# A nanobody against a Bacillales thioredoxin

The surface covered by this nanobody centred on an exposed tryptophan and the helix that follows it, which presents a proline, an aspartate and an arginine. Neighbouring loops formed the rim of the patch. The target was a thiol reductase thioredoxin from Bacillales.

Target sequence: MISITTLEQFEEAIRQDKPALVKFQAGWCPDCTRLDMFIGPIQEQFDGYTWYDIDRDVLPEVAEAYDVRGIPSLLVFKDGEKTAHLHSAHAKTPDQVTEFLTSLER

Starting nanobody: EVQLVESGGGLVQPGGSLTLSCAASGFTVSTFTMAWYRQAPGKKRELVAGVYTDDFIFYMDSVKGRFTISRDNAKNSVYLQMNSLRAEDTAVYYCAADDSRKENEGYWGQGTLVTVSS

The two are predicted to dock like this:
Amino acid sequence: MISITTLEQFEEAIRQDKPALVKFQAGWCPDCTRLDMFIGPIQEQFDGYTWYDIDRDVLPEVAEAYDVRGIPSLLVFKDGEKTAHLHSAHAKTPDQVTEFLTSLER
Amino acid sequence: EVQLVESGGGLVQPGGSLTLSCAASGFTVSTFTMAWYRQAPGKKRELVAGVYTDDFIFYMDSVKGRFTISRDNAKNSVYLQMNSLRAEDTAVYYCAADDSRKENEGYWGQGTLVTVSS
Repeated sequence: MISITTLEQFEEAIRQDKPALVKFQAGWCPDCTRLDMFIGPIQEQFDGYTWYDIDRDVLPEVAEAYDVRGIPSLLVFKDGEKTAHLHSAHAKTPDQVTEFLTSLER
Repeated sequence: EVQLVESGGGLVQPGGSLTLSCAASGFTVSTFTMAWYRQAPGKKRELVAGVYTDDFIFYMDSVKGRFTISRDNAKNSVYLQMNSLRAEDTAVYYCAADDSRKENEGYWGQGTLVTVSS
């Protein structure tokens, strides 16, 4: 994943032609740690996205602007607009993330 | 109301063992991600071990093989068995819970102090 640490990097990332998948995370969290352990194969399977990560504590304004209330959260952007949002309550297991991404291809 | 009460901390010599307990109320432990964190003086709080709603278990590298997390649904409790304790394990240990059905950052207990010293 490509790390985003500035607002300018975020704004550039979501305006690319290829859709952006942005993972919001924070320091030490059990669900974030688990996601990091299983996300690799899923990232390879869904390579139609450019995958980014944001530390919520580094860019809290972006998290607030896009209604990121829990972590981890996965947001999809196309042409600068949020088109999908996997809230943290549904981002706990590999199956949950895979079902979300599969639903976006239908 | 969700409550977490840790117990079992104390003073122990290097190489010794302790069992930490986390008694939960207001929810069933099998429906939450349950974890143990620790914080040493002047250090950041770190995730030690977790047990997830599908029974997946995580351990930080430095405690693998020495610590065991377990969940007892009948007693609505989570345990951390700590063996082969080292001075670097000295910290306040916190039980944490995250509702797997809700979008929140979780709940914390008050902490229990573990001191590993001669």

Every structure and every change in binding described here came from computation, not experiment. Residues are numbered sequentially along each chain, without an antibody numbering scheme. Each variant was made from, and compared with, the best design up to that point, called the parent.

## Around the target's proline and arginine

The first variant combined the binder swaps A35I, Y52Q and E105Q, and it underperformed in silico. In the parent, A35 of CDR1 lay against target P30, while Y52 of CDR2 touched target P30 and R34 and hydrogen-bonded to the P30 backbone. E105 of CDR3 formed a salt bridge with target R56. The variant could not be placed reliably on the target, so crowding by isoleucine, loss of the ring and loss of the charge all remained possible causes.

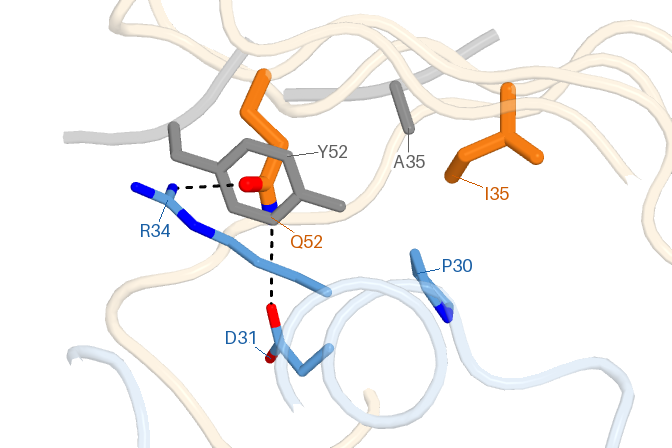
Binder swaps Y52Q and A35I are shown near target P30, D31 and R34, with old side chains gray, new ones orange and target residues blue. Dashes in these pictures mark polar contacts in a single prediction; some don't hold up in repeat predictions, and the text doesn't count them.

Pairing A35F with E103K reduced predicted binding. A large ring replaced the small alanine beside target P30, and the charge was reversed at binder E103, which had touched target R69 and hydrogen-bonded to H87. No dependable model of the complex emerged. Both enlargements of position 35 had now accompanied a setback, which suggested limited room, although neither was tested alone.

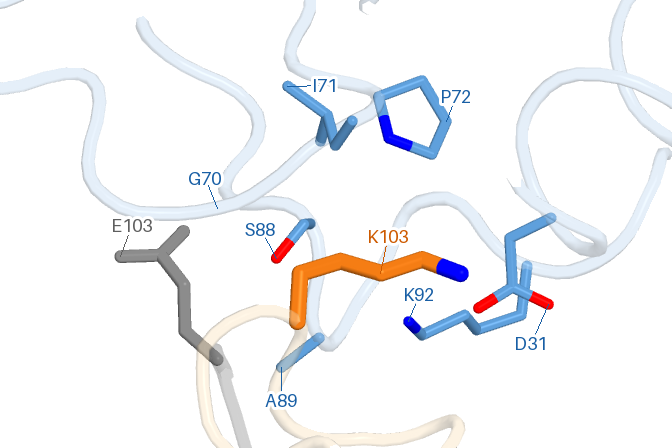
Binder swap E103K is laid onto the parent's pose near target D31, G70, S88 and K92.

The variant with Y52E, F56D and E105D was inferior by the score. Binder Y52 and F56 had both rested against target R34, and E105 had paired with target R56. Acids might seem good partners for an arginine, but they offer less surface than rings and are costly to remove from water. That explanation stayed tentative because the new binding geometry was uncertain.

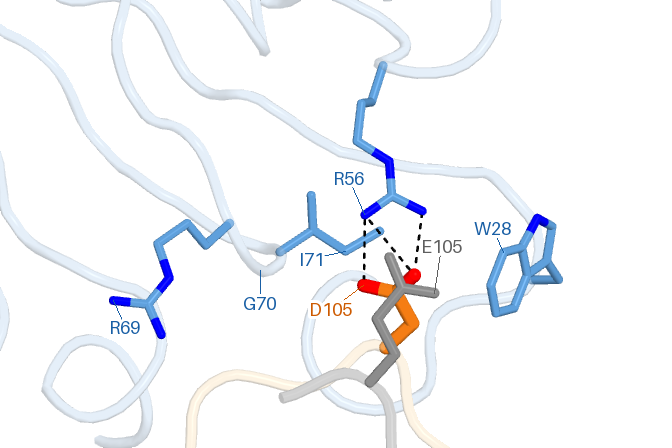
Binder swap E105D is shown with target W28, R56 and R69.

Y52E, D98R and E103M together were expected to give a weaker binder. Binder D98 had sat close to the like-charged target D31, so an arginine there could in principle have helped. The variant also gave up the ring over target P30 and the hydrogen bond to target H87, however, and without a trustworthy pose these effects could not be separated.

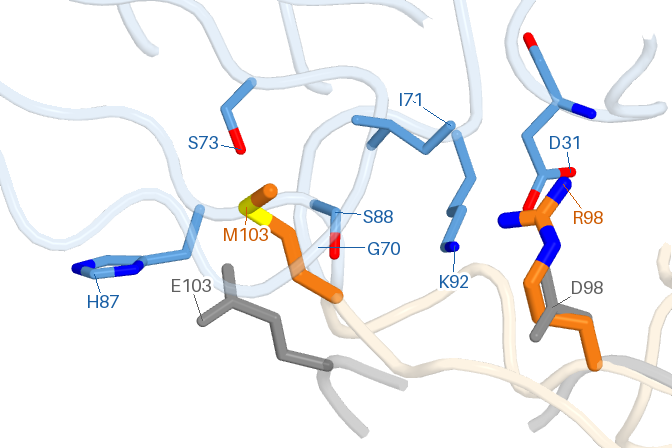
Binder swaps E103M and D98R are laid onto the parent's pose near target D31, H87, S88 and K92.

The single swap D54Y reduced predicted binding. In the parent, this CDR2 aspartate formed a salt bridge with target R34, which a neutral tyrosine cannot do. The variant's placement was unresolved, but the missing charge pair was the simplest explanation. The starting design remained the parent.

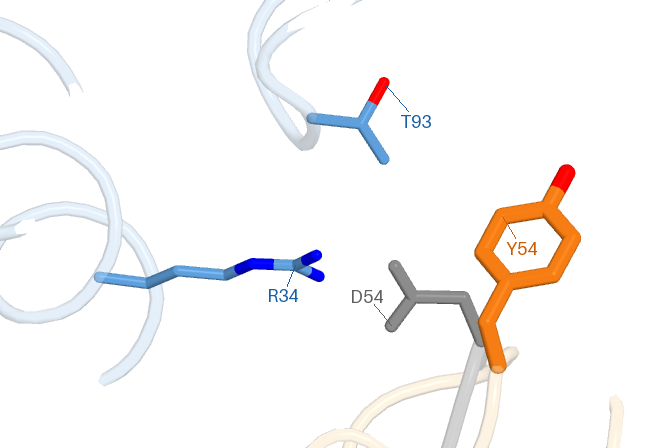
Binder swap D54Y is laid onto the parent's pose beside target R34 and T93.

A variant carrying Y52F, F56L and E105I outperformed the parent in silico. Binder F52 still lay against target P30 and R34, though without the backbone hydrogen bond. L56 only grazed target R34 and M37, and I105 found no lasting contact to replace its salt bridge. The nanobody shifted, bringing its F58 onto target P30 and drawing its A35 and Y37 away, while binder T33 lost a hydrogen bond to target D31. Since several contacts disappeared, the gain may have come from the new seating, and no single swap could be credited. All three were carried forward.

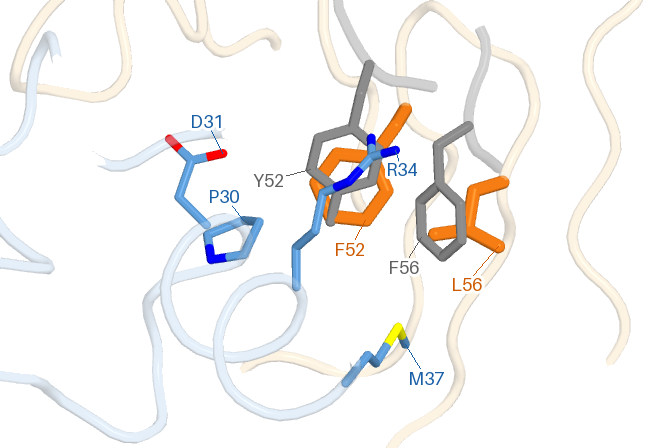
Binder swaps Y52F and F56L are shown with target P30, D31, R34 and M37.

## CDR3 and the target's aspartate

With F52Y, S100W and E103H, predicted binding was greatly reduced. In the parent, binder S100 brushed target D31 and K92, while E103 touched target R69 and G70 and hydrogen-bonded to the G70 backbone. The variant had no credible pose. A bulky tryptophan, the lost acid or the restored hydroxyl at position 52 could each have disturbed the fit.

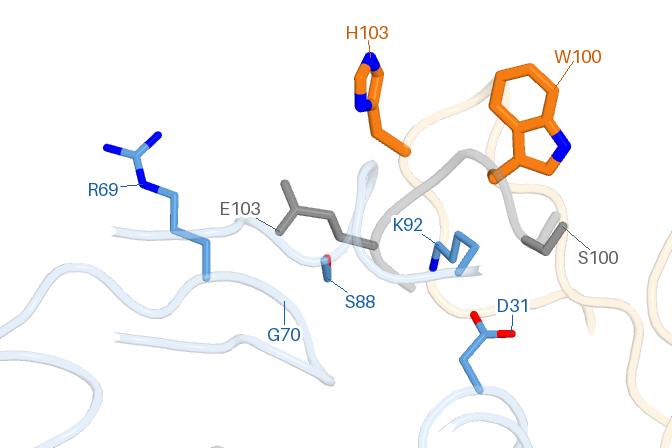
Binder swaps E103H and S100W are laid onto the parent's pose near target D31, R69, G70 and K92.

D98Y and K102P, both in CDR3, were together predicted to stabilize the complex. Where binder D98 had placed a negative charge near target D31, Y98 packed against both D31 and P30. Position 102 made no persistent contact before or after. Elsewhere, binder L56 settled onto target M37, and E103 stopped packing against target G70. Exchanging repulsion for a fitted ring was a plausible source of the gain, though the proline may also have shaped the loop. This variant became the parent.

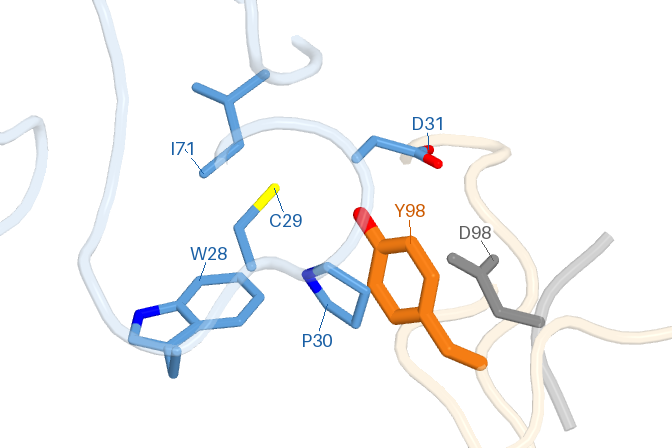
Binder swap D98Y is shown with target W28, P30, D31 and I71.

P102R alone improved predicted binding. Neither proline nor arginine held a steady contact with the target, and binder framework residue L47 lost its contact with target P30, so the contacts did not explain the result. The arginine was kept in the new parent.

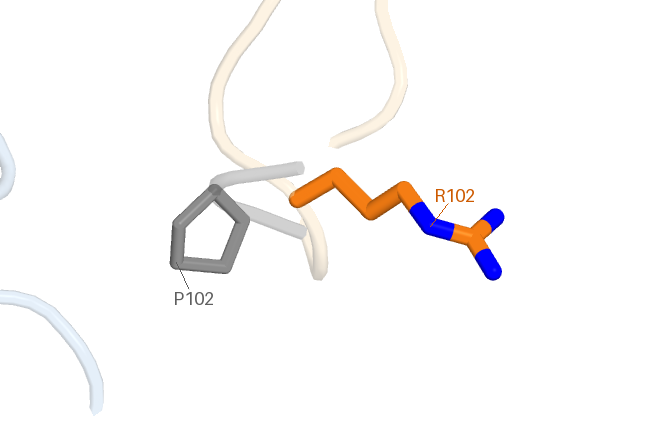
Binder swap P102R is shown with the old binder laid onto the new pose and no target residue near enough to draw.

The combination of F52Y, L56F and Y98F underperformed by a wide margin in silico. In the current parent, binder Y98 packed against target P30 and D31 and also hydrogen-bonded to D31, whereas F98 lay against target W28 and P30. Y52 regained its bond to the target P30 backbone, and F56 reached target R34 as well as M37. The nanobody shifted, taking its L47 off target W28 and its F58 off P30. The added local contacts seemed not to compensate for what was lost.

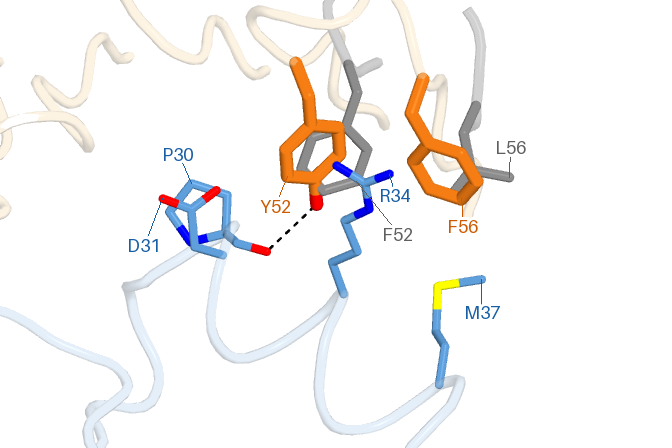
Binder swaps F52Y and L56F are shown with target P30, D31, R34 and M37.

## The loops at the rim

F52Y, Y98H and E103D were expected to make a much weaker binder. Y52 again bonded to the target P30 backbone, while binder T33 and F58 both lost contact with that proline. H98 touched target P30 but no longer D31. D103 preserved the hydrogen bond to target S88 and the salt bridge to target K92 that E103 made in the parent, which pointed suspicion toward positions 52 and 98.

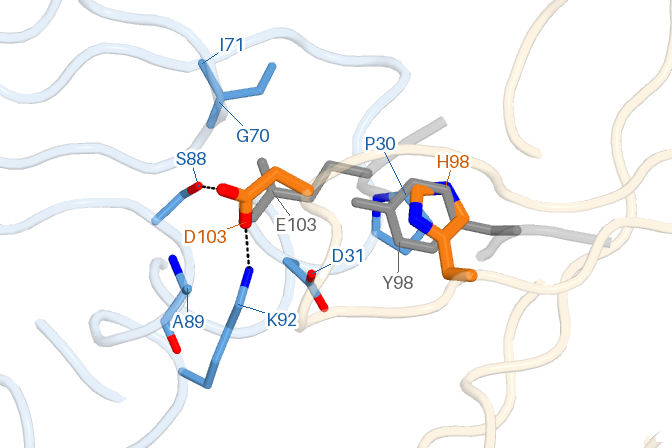
Binder swaps E103D and Y98H are shown with target P30, D31, S88 and K92.

E103D by itself left predicted binding essentially unchanged. The shorter acid kept both links to target S88 and K92 and touched G70, but it also approached the like-charged D31. Binder S100 gained hydrogen bonds to target K92, while Y98 lost its bond to D31. These changes apparently balanced, supporting the view that the preceding loss involved the other two swaps. The parent retained E103.

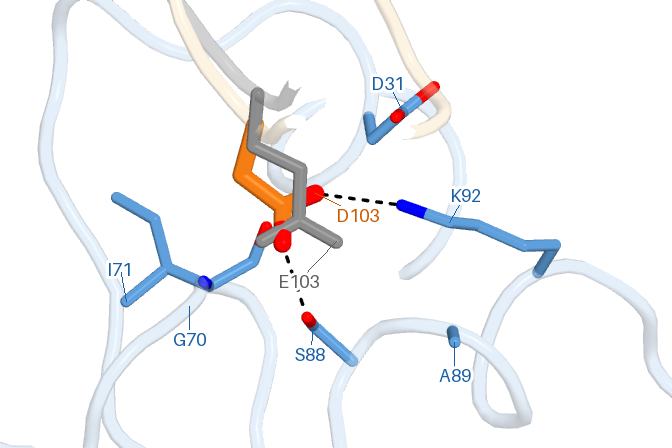
Binder swap E103D is shown with target D31, G70, S88 and K92.

The variant bearing F52Y, S100E and E103H was far inferior by the score. Binder S100 had hydrogen-bonded to target D31, whereas E100 merely skimmed target W28. The nanobody adopted a different pose, with Y52 against target P30 and T33, and H103 bonded to target Q25 and D36 instead of S88 and K92. Adding an acid near target D31 while removing the partner of K92 may have encouraged the move.

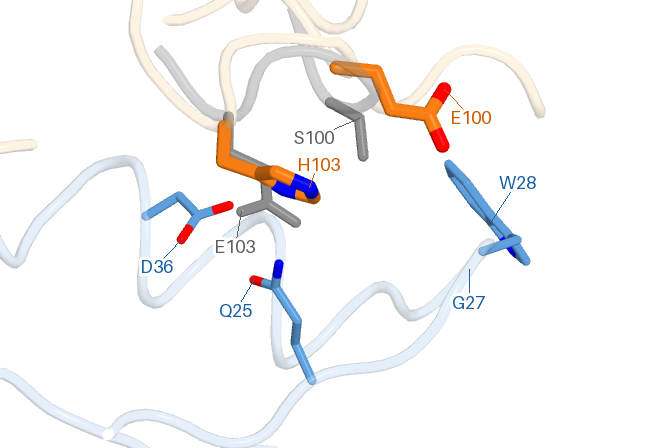
Binder swaps E103H and S100E are shown near target Q25, W28 and D36, with the old binder laid onto the new pose.

## The face of the target helix

D54W was predicted to destabilize the complex. The tryptophan lay against target R34, replacing the aspartate's salt bridge. Rings can interact well with arginine, yet both aromatic swaps at binder position 54 had fallen short when tested alone, suggesting that the negative charge mattered more there than added surface.

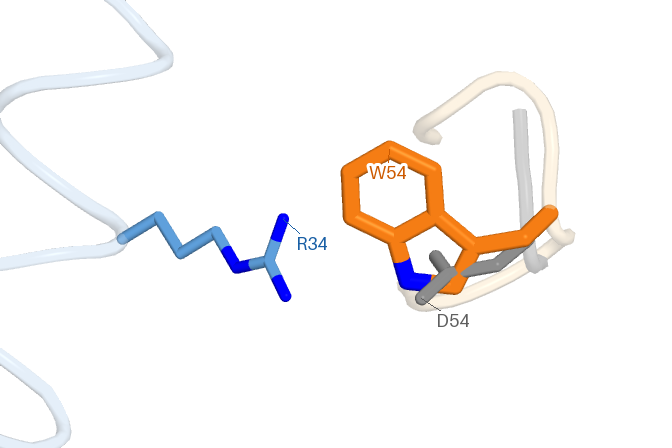
Binder swap D54W is shown beside target R34.

L56F with Y98F sharply reduced predicted binding. F56 added contact with target R34 to that with M37, while F98 kept target P30 but lost D31. Binder S100 also lost its bond to D31, and E103 its salt bridge to target K92. A large loss therefore did not require a swap at position 52. The weakened polar network of CDR3 was a possible cause, but so was the larger side chain at position 56.

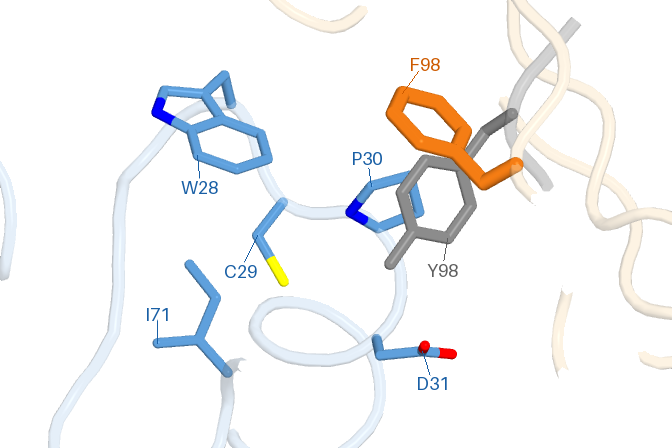
Binder swap Y98F is shown with target W28, P30, D31 and I71.

The set T33L, F52W and S100Y greatly underperformed in silico. In the parent, binder T33 and F52 both touched target P30, and S100 bonded to target D31. All three swaps added bulk around the start of the helix, so crowding was a reasonable guess, although no reliable structure was available to support it.

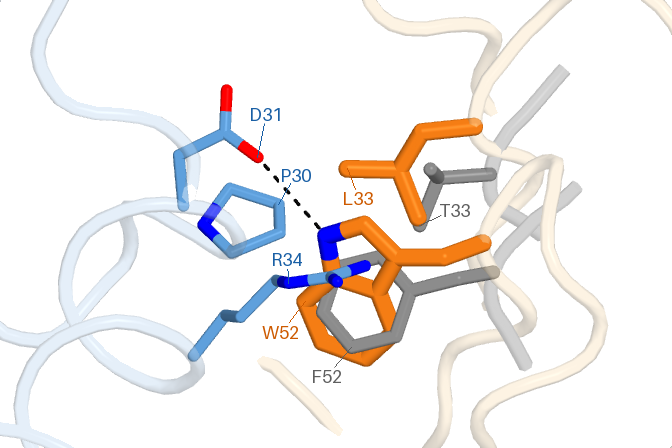
Binder swaps F52W and T33L are shown with target P30, D31 and R34.

Restoring three starting residues through F52Y, L56F and Y98D was predicted to destabilize the complex severely. Y52 recovered its bond to the target P30 backbone, F56 touched target R34 instead of M37, and D98 again faced the like charge of target D31. As the pose shifted, binder L47 left target W28, F58 left P30, and S100 lost its bond to D31. Binder T33 regained a bond to D31, apparently too little to offset the repulsion and altered seating.

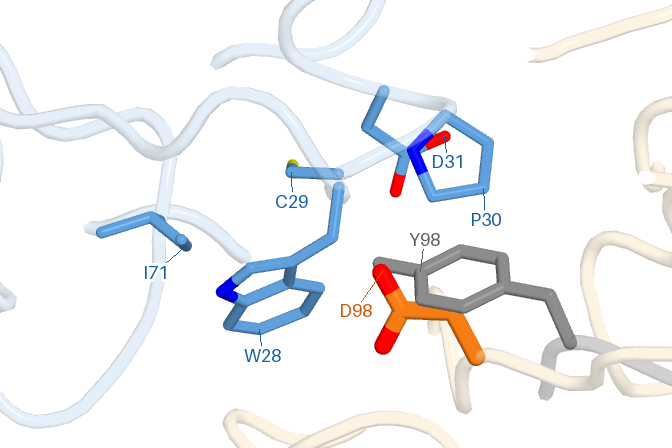
Binder swap Y98D is shown with target W28, P30, D31 and I71.

## The whole interface

The best design was the variant produced by P102R. It differed from the start by Y52F, F56L, D98Y, K102R and E105I and was expected to be a much stronger binder, although its interface was modelled with only moderate confidence.

Final nanobody: EVQLVESGGGLVQPGGSLTLSCAASGFTVSTFTMAWYRQAPGKKRELVAGVFTDDLIFYMDSVKGRFTISRDNAKNSVYLQMNSLRAEDTAVYYCAAYDSRRENIGYWGQGTLVTVSS

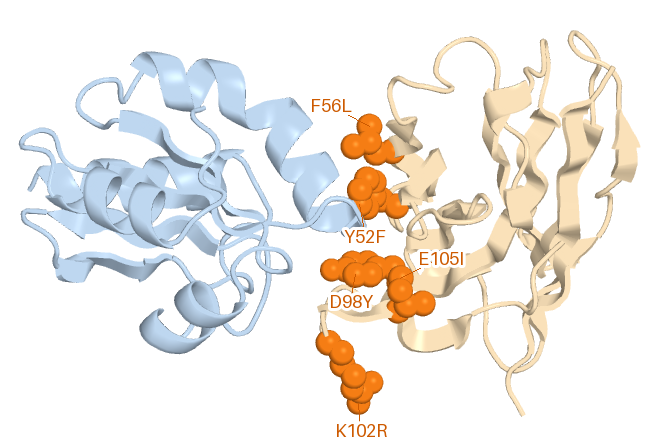
The whole final complex is shown with the target pale blue, the binder pale orange and the side chains that differ from the start as orange spheres.

The predictions favored a binder that surrounded target P30 with aromatic rings at positions 52, 58 and 98, alongside a small threonine at 33. Binder framework residues Y37 and L47 covered target W28, and L56 met target M37. Phenylalanine appeared preferable at 52 and leucine at 56. Every return to Y52 or F56 accompanied a large predicted loss, though neither was tested alone.

Around this core, the predictions favored matched polar partners. Target R34 was best served by an acid at binder position 54, and target S88 and K92 by an acid at 103, where glutamate and aspartate performed alike. Target D31 was suited by the neutral hydroxyl-bearing residues Y98 and S100. Arginine was preferred to proline at binder position 102 for reasons the contacts did not reveal.

The clearest thing to avoid was trading the salt bridge of binder D54 for an aromatic ring. Combined swaps also argued, less directly, against acids at binder positions 98 and 100, loss of the acid at 103, and extra bulk at 33, 35, 52 or 100.